# Fitting a helical minibinder to a histidine phosphatase family protein

The starting design is a 65-residue minibinder that lays its second and third helices against a histidine phosphatase family protein from Eubacteriales. All structures and binding outcomes here are computed predictions, and none comes from an assay.

Target sequence: MRVLLVRHGETDWNAAGKIQGVSDIALNERGRAQAAELAGRLAGEGAERIYSSPLKRACETAEILGRALNLPVLAAPELTELNFGVWEGCSWAEIGERWPEQFSAYSADRRNYAPPGGESYADMLRRAAPFIGRLRKAPGGAAVCVAHSAVIRALMADELGLEVGESYKAIRLPNGVVMALESLN

Starting binder: MAKKYDFSNMSEEELLKELKKLRKKGDKEEFFDFSDQLLFYLMDKGMLKFAKKVYKEVFEGVKNF

Folding the sequences together gives this model.
């Protein structure tokens, strides 16, 4: 199946520049409006079902899409955002000030360095990449996968053979973005 | 609201020329609206070799913003 990776709608922590990770922040009003608009953009893409991260912001986005598109929504824990550990609730500026050595290590090797109390991009990919790979190899038209910034970025970086950390400077993944991966069937 | 681009009638050479033109214009938002949409379009079409070339051009370009 063709896989349509979708970043959930905006939350108040997105608007405030705060790292969310596994912190379970709901959509704000703009985020719900983004999800409604996104349903219109996904109409005609041939989607047969929606998979969603279990986090509220993803589930709420997926439920809005599912109602508008008349599609079943299925939980996919494999799509859960990167666990940022003790950095959750902080801005990147605050992280750089409070954990300068750890942030330097993270910036040098995001794939293998885990934030304190969290997980690395490699840890996240061990759960997310096989799930997406199975969908891409499955027969059918398309599936929508509602996920998060780090999950989508890691999958994109693997598809293009890029360094994850470098991609932050070159590629934006705004709330409501759609990134398609071609079918491998 | 970001401008929507239609890439279906442009060659790889034309797309790279437009990317460089937008970079010289100096409007960061317009540049990234074009470059992000182009990258996502190319990934959707399975044009991964050209997508990687576009990414490298964008990444090198942003060093000078």
């Amino acid at each position: 199946m063709r896989v349509l990776l979708v970043r959930h709608g905006e939350t108040d922590w997105n608007a405030a520049g705060k790292i969310q990770g596994v912190s379970d922040i709901a959509l704000n009003e703009r985020g719900r409006a983004q999800a409604a608009e996104l349903a219109g953009r996904l109409a005609g893409e041939g989607a047969e079902r929606i998979y969603s991260s279990p986090l509220k912001r993803a589930c709420e986005t997926a439920e809005i899409l599912g109602r508008a598109l008349n599609l079943p929504v299925l939980a996919a824990p494999e799509l859960t955002e990167l666990n940022f550990g003790v950095w959750e609730g902080c801005s990147w500026a605050e992280i750089g000030e409070r954990w300068p050595e750890q942030f330097s290590a993270y910036s040098a090797d995001r794939r293998n360095y885990a934030p304190p109390g969290g997980e690395s991009y490699a840890d996240m990919l061990r759960r997310a990449a096989p799930f997406i790979g199975r969908l891409r190899k499955a027969p059918g038209g398309a599936a929508v996968c509602v996920a998060h910034s780090a999950v989508i970025r890691a999958l994109m970086a693997d598809e293009l053979g890029l360094e994850v950390g470098e991609s932050y400077k070159a590629i934006r993944l705004p709330n409501g973005v759609v990134m398609a991966l071609e079918s491998l069937n | 609201m970001a401008k929507k681009y239609d890439f279906s009638n442009m060659s790889e050479e034309e797309l790279l020329k437009e990317l460089k033109k937008l970079r010289k214009k100096g409007d960061k938002e317009e540049f990234f609206d074009f470059s992000d949409q182009l990258l996502f379009y190319l990934m959707d079409k399975g044009m991964l070799k050209f997508a990687k070339k576009v990414y490298k051009e964008v990444f090198e370009g942003v060093k000078n913003f």

On the binder's second helix, Phe32, Asp33 and Asp36 gather around the target's Arg172. Further along, Leu39, Phe40 and Met43 cover a largely hydrophobic target surface that includes Met156, Leu160, Ile171, Val177 and Met179, while Asp44 forms a salt bridge with the target's Arg2. From the third helix, Leu48, Tyr55, Val58, Phe59 and Val62 meet the target's helix and loop residues between Glu159 and Ile171.

Each round mutates the incumbent, the best design so far, and is judged against it. Mutations carry forward only when the variant becomes the new incumbent. Apart from Arg2, the target residues discussed all have three-digit numbers.

## The surface around Ala170 and Ile171

Round 1 makes F59L, which is predicted to bind better and becomes the incumbent. The binder's Phe59 rests against the target's Glu166, Lys169 and Ala170, and the smaller leucine keeps Glu166 and Ala170. Elsewhere, binder Glu29 gains a salt bridge with Arg172. A medium-sized hydrophobic side chain seems sufficient here, though the benefit could come from either the local fit or the new charge pair.

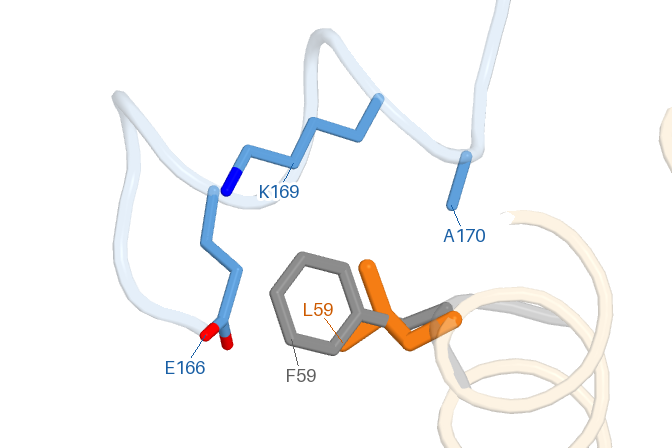
F59L, with the old side chain in gray, the new one in orange, and target residues Glu166, Lys169 and Ala170 in blue. Each close-up shows one of several predicted models, with close polar atoms joined by dashes; some don't hold up in repeat predictions, and the text doesn't count them.

Round 2 tries F40W, and predicted binding is about the same, so the incumbent stays. Phe40 touches the target's Ile171, Leu173, Val177 and Met179. Tryptophan keeps Ile171 and Val177, trades the others for Arg172 and Pro174, and hydrogen bonds to the Arg172 backbone. Backbone hydrogen bonds also form with the target's strand, but the Glu29 salt bridge and Phe32's hydrogen bond to Arg172 disappear. The gains and losses may simply cancel.

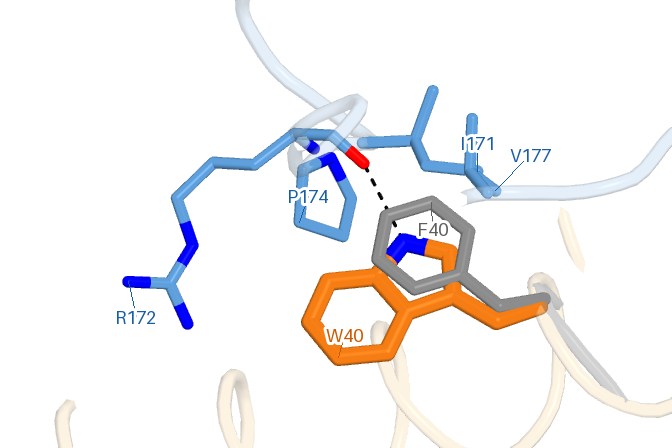
F40W near target Ile171, Arg172, Pro174 and Val177, with the old binder laid onto the new pose.

## Along the binder's third helix

In round 3, K52L is predicted to bind far worse and is dropped. The binder's Lys52 hydrogen bonds to the backbone of Gly161 in a target loop, which a leucine side chain cannot do. Losing that polar anchor is a plausible cause, but the variant cannot be placed reliably on the target, so its contacts are unknown.

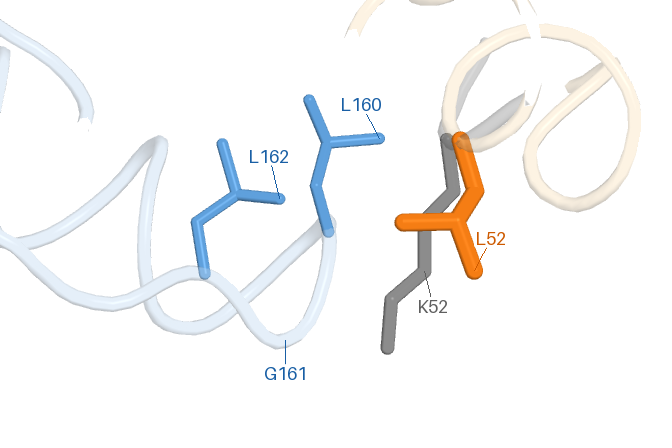
K52L laid onto the earlier design's pose, beside target Leu160, Gly161 and Leu162.

Round 4 brings V58F, which the calculation strongly disfavors, so valine remains. Val58 sits against the target's Ala170, whereas phenylalanine finds no lasting partner. The binder shifts, picking up some contacts through Phe40 and Met43 while losing the Glu29 salt bridge and part of Phe32's hold on the target. The space beside Ala170 is probably too tight for a ring.

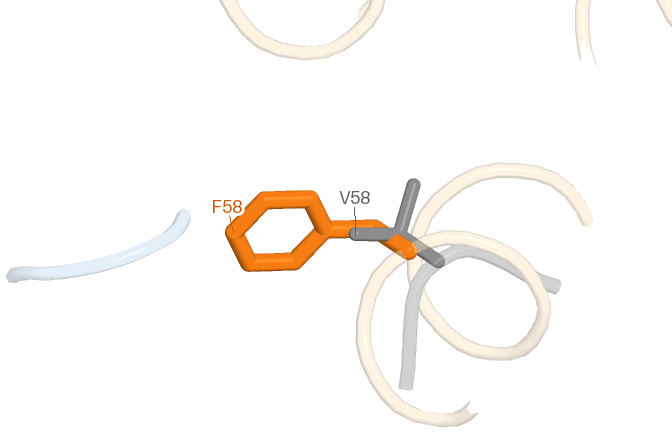
V58F, with the old binder laid onto the new pose and no target residue close enough to draw.

Y55E, in round 5, is expected to reduce affinity sharply and is rejected. The binder's Tyr55 lies against Leu162, Ser167, Ala170 and Ile171 and hydrogen bonds to the Ser167 backbone. With glutamate, no dependable bound arrangement emerges. The likely problem is that a broad aromatic surface gives way to a charge, which is costly to bury among mostly nonpolar neighbors.

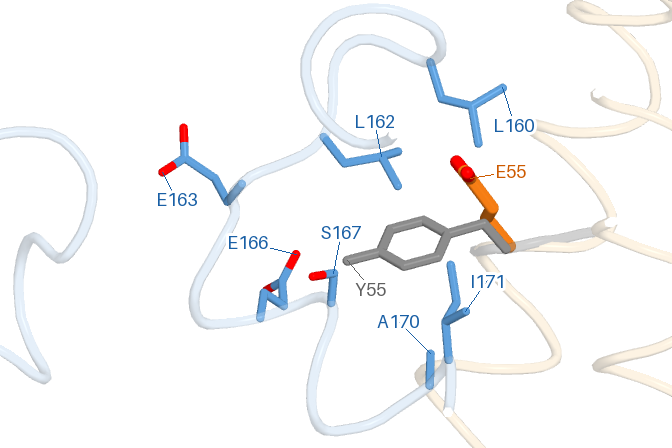
Y55E laid onto the earlier design's pose, among target residues including Leu162, Ser167, Ala170 and Ile171.

## The second helix and the patch around Met179

Round 6 combines L39E+D44N, and the pair is predicted to destabilize the complex greatly. Neither is kept. Leu39 leans on the target's Ile171, a contact that glutamate gives up. Asn44 still hydrogen bonds to the target's Arg2 but lacks aspartate's salt bridge and its contact with Ala180. A hydrophobic contact and a charge pair vanish together, so either mutation, or both, could be responsible.

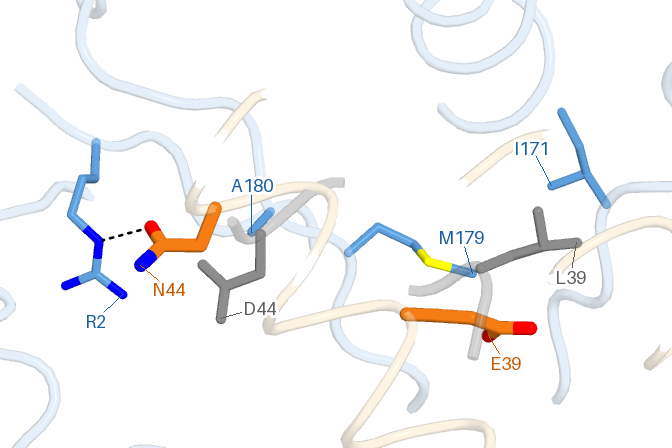
L39E+D44N with target Arg2, Ile171, Met179 and Ala180.

Round 7's M43I leaves expected affinity essentially unchanged, and the incumbent holds. Met43 reaches the target's Met156, Glu159, Leu160 and Met179. The shorter, branched isoleucine reaches only Leu160, while binder Lys52 gains contact with Leu162. The contacts do not readily explain why so much lost packing costs so little.

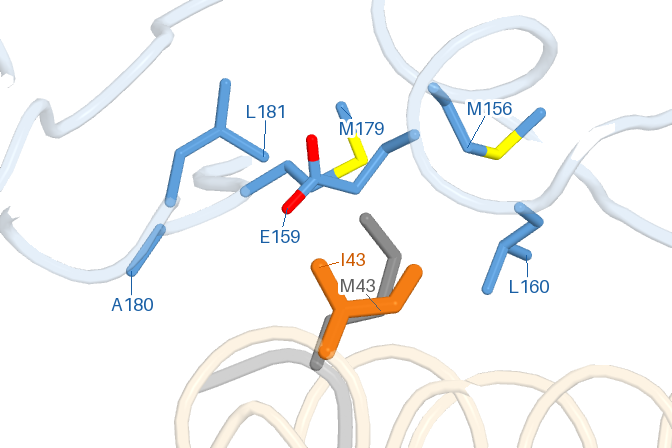
M43I among target residues including Met156, Glu159, Leu160 and Met179.

Round 8 makes F40I+M43F, which is expected to enhance affinity, and both mutations join F59L in the new incumbent. Ile40 retains only Val177 from the old phenylalanine's partners. Phe43 keeps all of methionine's partners and adds the target's Leu181. Binder Asp36 now touches Ile171, and Lys52 meets Leu160 and hydrogen bonds to its backbone, although Phe32 and Asp44 lose some contact.

In effect, the aromatic ring moves about one helical turn. It may fill the patch of methionines and leucines better from there, but neither mutation is tested alone, so the credit belongs to the pair.

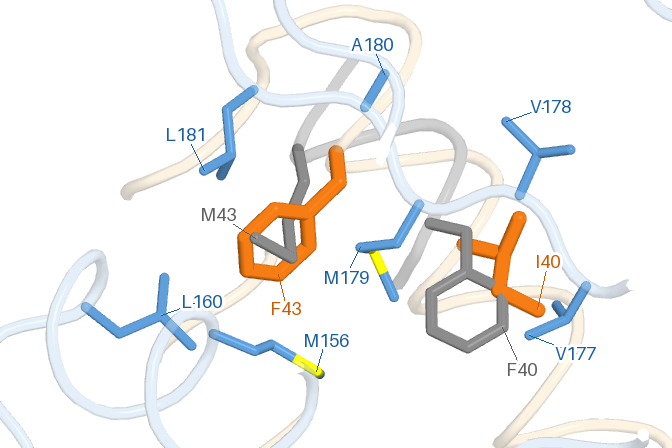
F40I+M43F with target residues including Met156, Leu160, Val177, Met179 and Leu181.

## From Glu159 to Val177 on the target

In round 9, L48K is predicted to bind worse and is set aside. The binder's Leu48 contacts both Glu159 and Leu160. Lysine stays against Glu159 and forms a salt bridge with it, but lets go of Leu160, and binder Lys56 parts from Leu162. Salt bridges must compete with water, and this one apparently does not repay the lost hydrophobic packing.

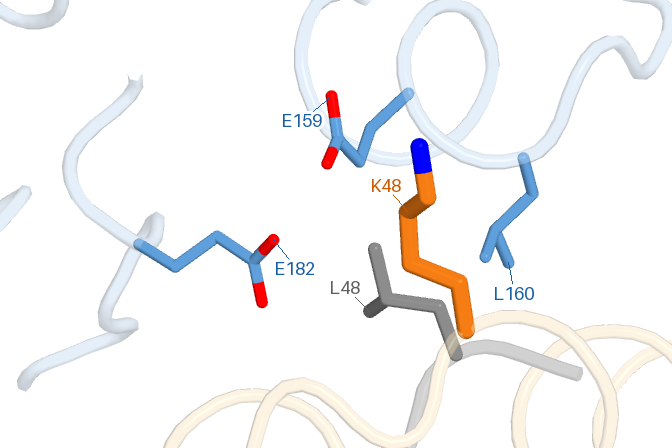
L48K beside target Glu159, Leu160 and Glu182.

Round 10 pairs F32I+Y55G, which is disfavored by the calculation and discarded. Ile32 touches the target's Arg172, as phenylalanine does. Tyr55, which in this incumbent nestles among Met156, Leu160, Leu162 and Ala170, becomes a glycine that only grazes Leu162. Binder Asp36 also loses its salt bridge, and both it and Leu39 leave Ile171. The missing ring looks the likelier cause, though this round cannot separate the mutations.

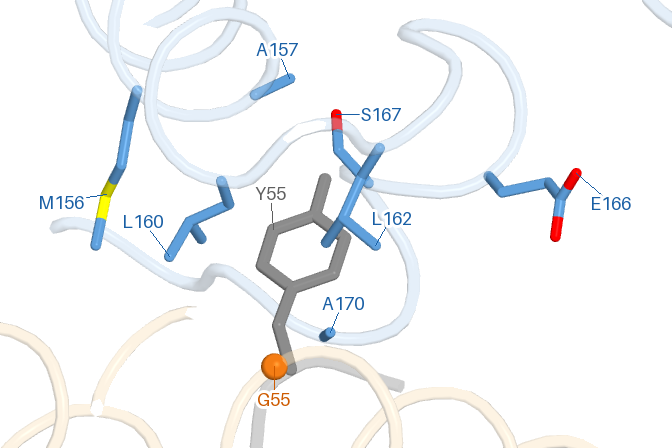
Y55G from round 10, with target residues including Met156, Leu160, Leu162 and Ala170.

With L48K+V58A, round 11 is expected to reduce affinity, and the incumbent remains. Lys48 again exchanges contact with the target's Leu160 for a salt bridge to Glu159, while Ala58 still reaches Ala170 as valine does. Since L48K is disfavored alone, it could account for the result, leaving alanine's own effect uncertain.

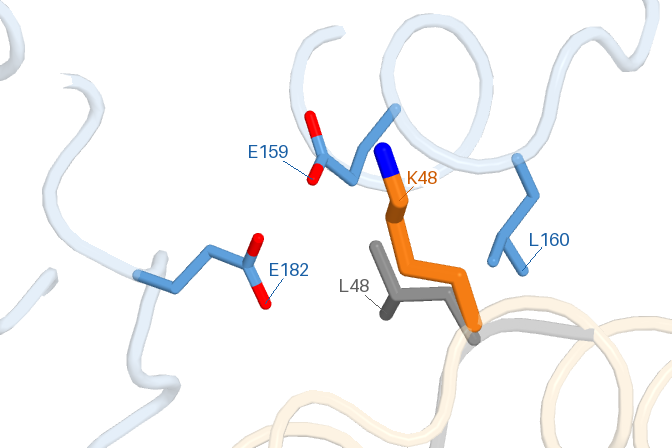
L48K from round 11, with target Glu159, Leu160 and Glu182.

Round 12 tries D36T+Y55G, which is predicted to destabilize the complex and is not adopted. Asp36 touches Ile171 and engages Arg172 through packing, a salt bridge and a hydrogen bond to its backbone. Threonine retains only the packing against Arg172, and Gly55 again just brushes Leu162. The binder's Asp33 loses its salt bridge too. Both helices give up contacts, so the cost cannot be assigned to one mutation.

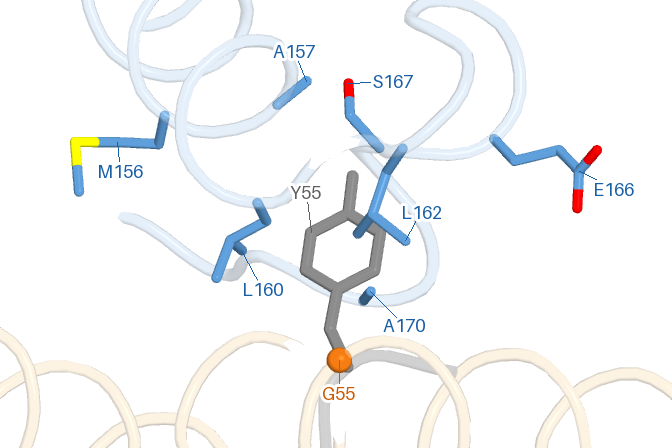
Y55G from round 12, near target residues including Met156, Leu160, Leu162 and Ala170.

I40L+K56A, in round 13, is predicted to bind worse, so neither mutation carries forward. Leu40 keeps isoleucine's contact with Val177 and adds Ile171 and Met179. Ala56 cannot hold the target's Leu162 as lysine does, and binder Lys52 loses both its packing and its hydrogen bond at Leu160. A looser third helix may outweigh the extra contact at position 40, though the individual effects are unresolved.

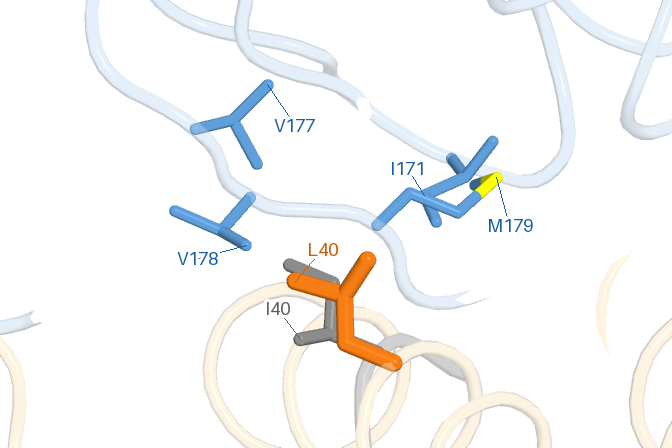
I40L with target Ile171, Val177, Val178 and Met179.

## Around Arg172 and Leu162, and out to the first helix

Round 14 makes K20R+E29D, with no appreciable change in predicted binding or any change of incumbent. Position 20, on the binder's first helix, has no persistent target contact as either lysine or arginine. Asp29 preserves glutamate's salt bridge to the target's Arg172. Both mutations conserve charge, which probably explains the even result.

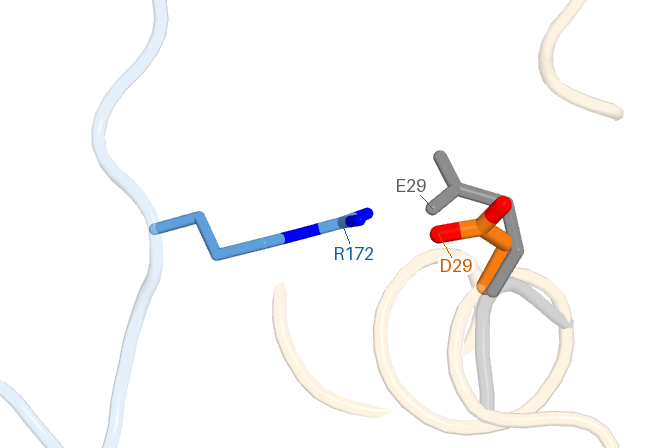
E29D from round 14, beside target Arg172.

Round 15 tests Y55G alone, and it is predicted to bind far worse, so tyrosine stays. Glycine holds none of the ring's contacts with Met156, Leu160, Leu162 and Ala170. Nearby, binder Leu48 leaves Leu160, and Lys52 loses its hydrogen bond there. Together with Y55E, this suggests that the ring anchors the third helix, and glycine's flexibility may add to the damage. The contacts do not explain why the paired mutations in rounds 10 and 12 fare less badly.

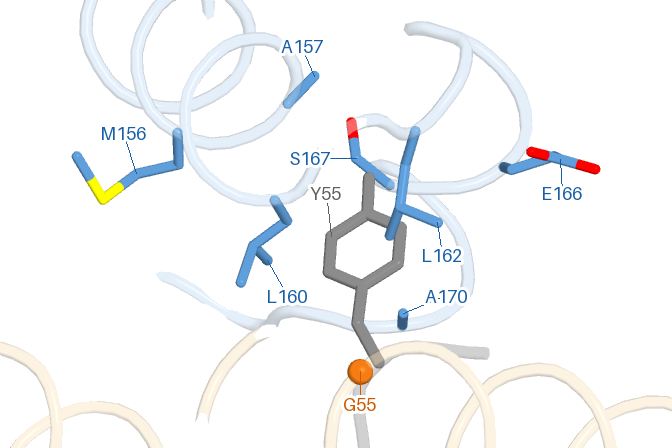
Y55G among target residues including Met156, Leu160, Leu162 and Ala170.

In round 16, E29D by itself is neither favored nor disfavored by the calculation, and Glu29 is retained. Aspartate is shorter by a methylene group but pairs with the target's Arg172 just as glutamate does. The arginine's long, flexible side chain can presumably accommodate either acid.

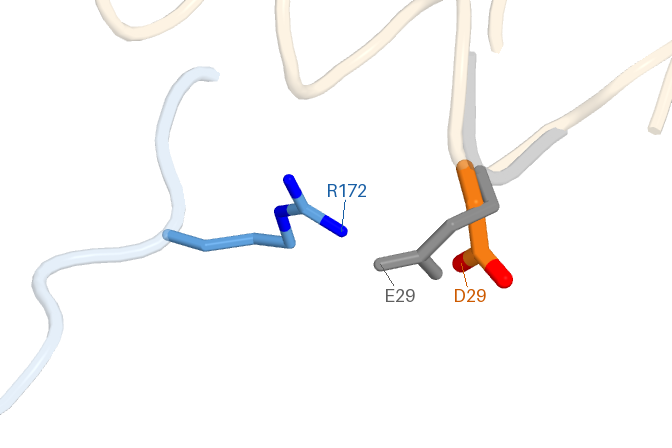
E29D with target Arg172.

Round 17 isolates K20R, which leaves predicted affinity about where it is, and Lys20 stays. Neither side chain engages the target consistently, so the swap probably has little to act on. With round 16, this indicates that the even result of round 14 hides no opposing effects.

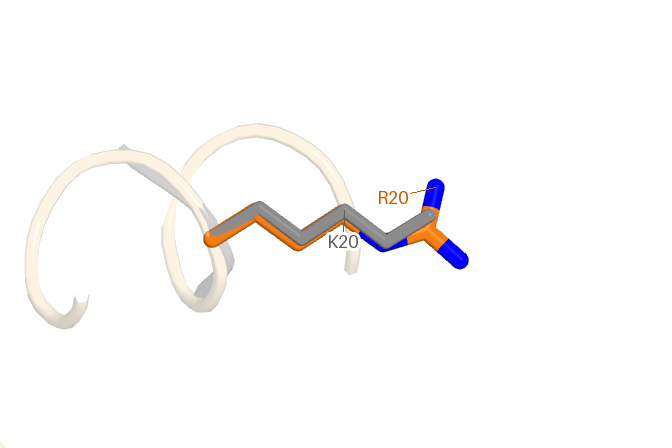
K20R, with no target residue near enough to be drawn.

## The interface as a whole

The best design overall is the incumbent from round 8, carrying F40I+M43F+F59L. It is predicted to bind far better than the starting design, and its interface is modelled with confidence.

Final binder: MAKKYDFSNMSEEELLKELKKLRKKGDKEEFFDFSDQLLIYLFDKGMLKFAKKVYKEVLEGVKNF

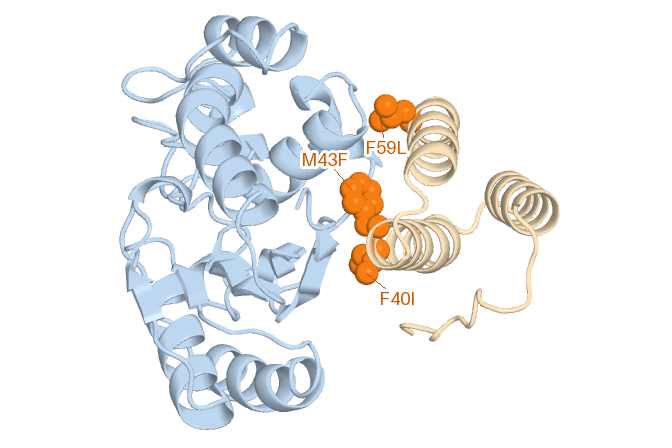
The whole final complex, with the target in pale blue, the binder in pale orange, and the side chains changed by F40I+M43F+F59L as orange spheres.

The predictions favor a hydrophobic center shared between two binder helices. Tyr55 has the clearest support, placing its ring against the target's Met156, Leu160, Leu162 and Ala170. On the second helix, the favored combination is Ile40 against Val177 with Phe43 reaching Met179 and Leu181. Modest nonpolar side chains suit the surrounding positions: Leu48 by Leu160, Val58 and Leu59 by Ala170, and probably Leu39 by Ile171.

Around that center, the favored design keeps Lys52 to hydrogen bond with the target's backbone. It also sets acids at positions 29, 33 and 36 around Arg172, and Asp44 opposite the target's Arg2. Either acid serves at position 29, while the evidence for Asp36, Asp44 and the Lys56 contact with Leu162 comes only from paired mutations, and Asp33 is untested.

The calculations argue against removing the ring at position 55, placing a bulky ring at 58, swapping Lys52 for a nonpolar residue, or trading Leu48's packing for a salt bridge. They favor a binder that covers this target's hydrophobic surface with side chains of fitting size and preserves the polar contacts around it.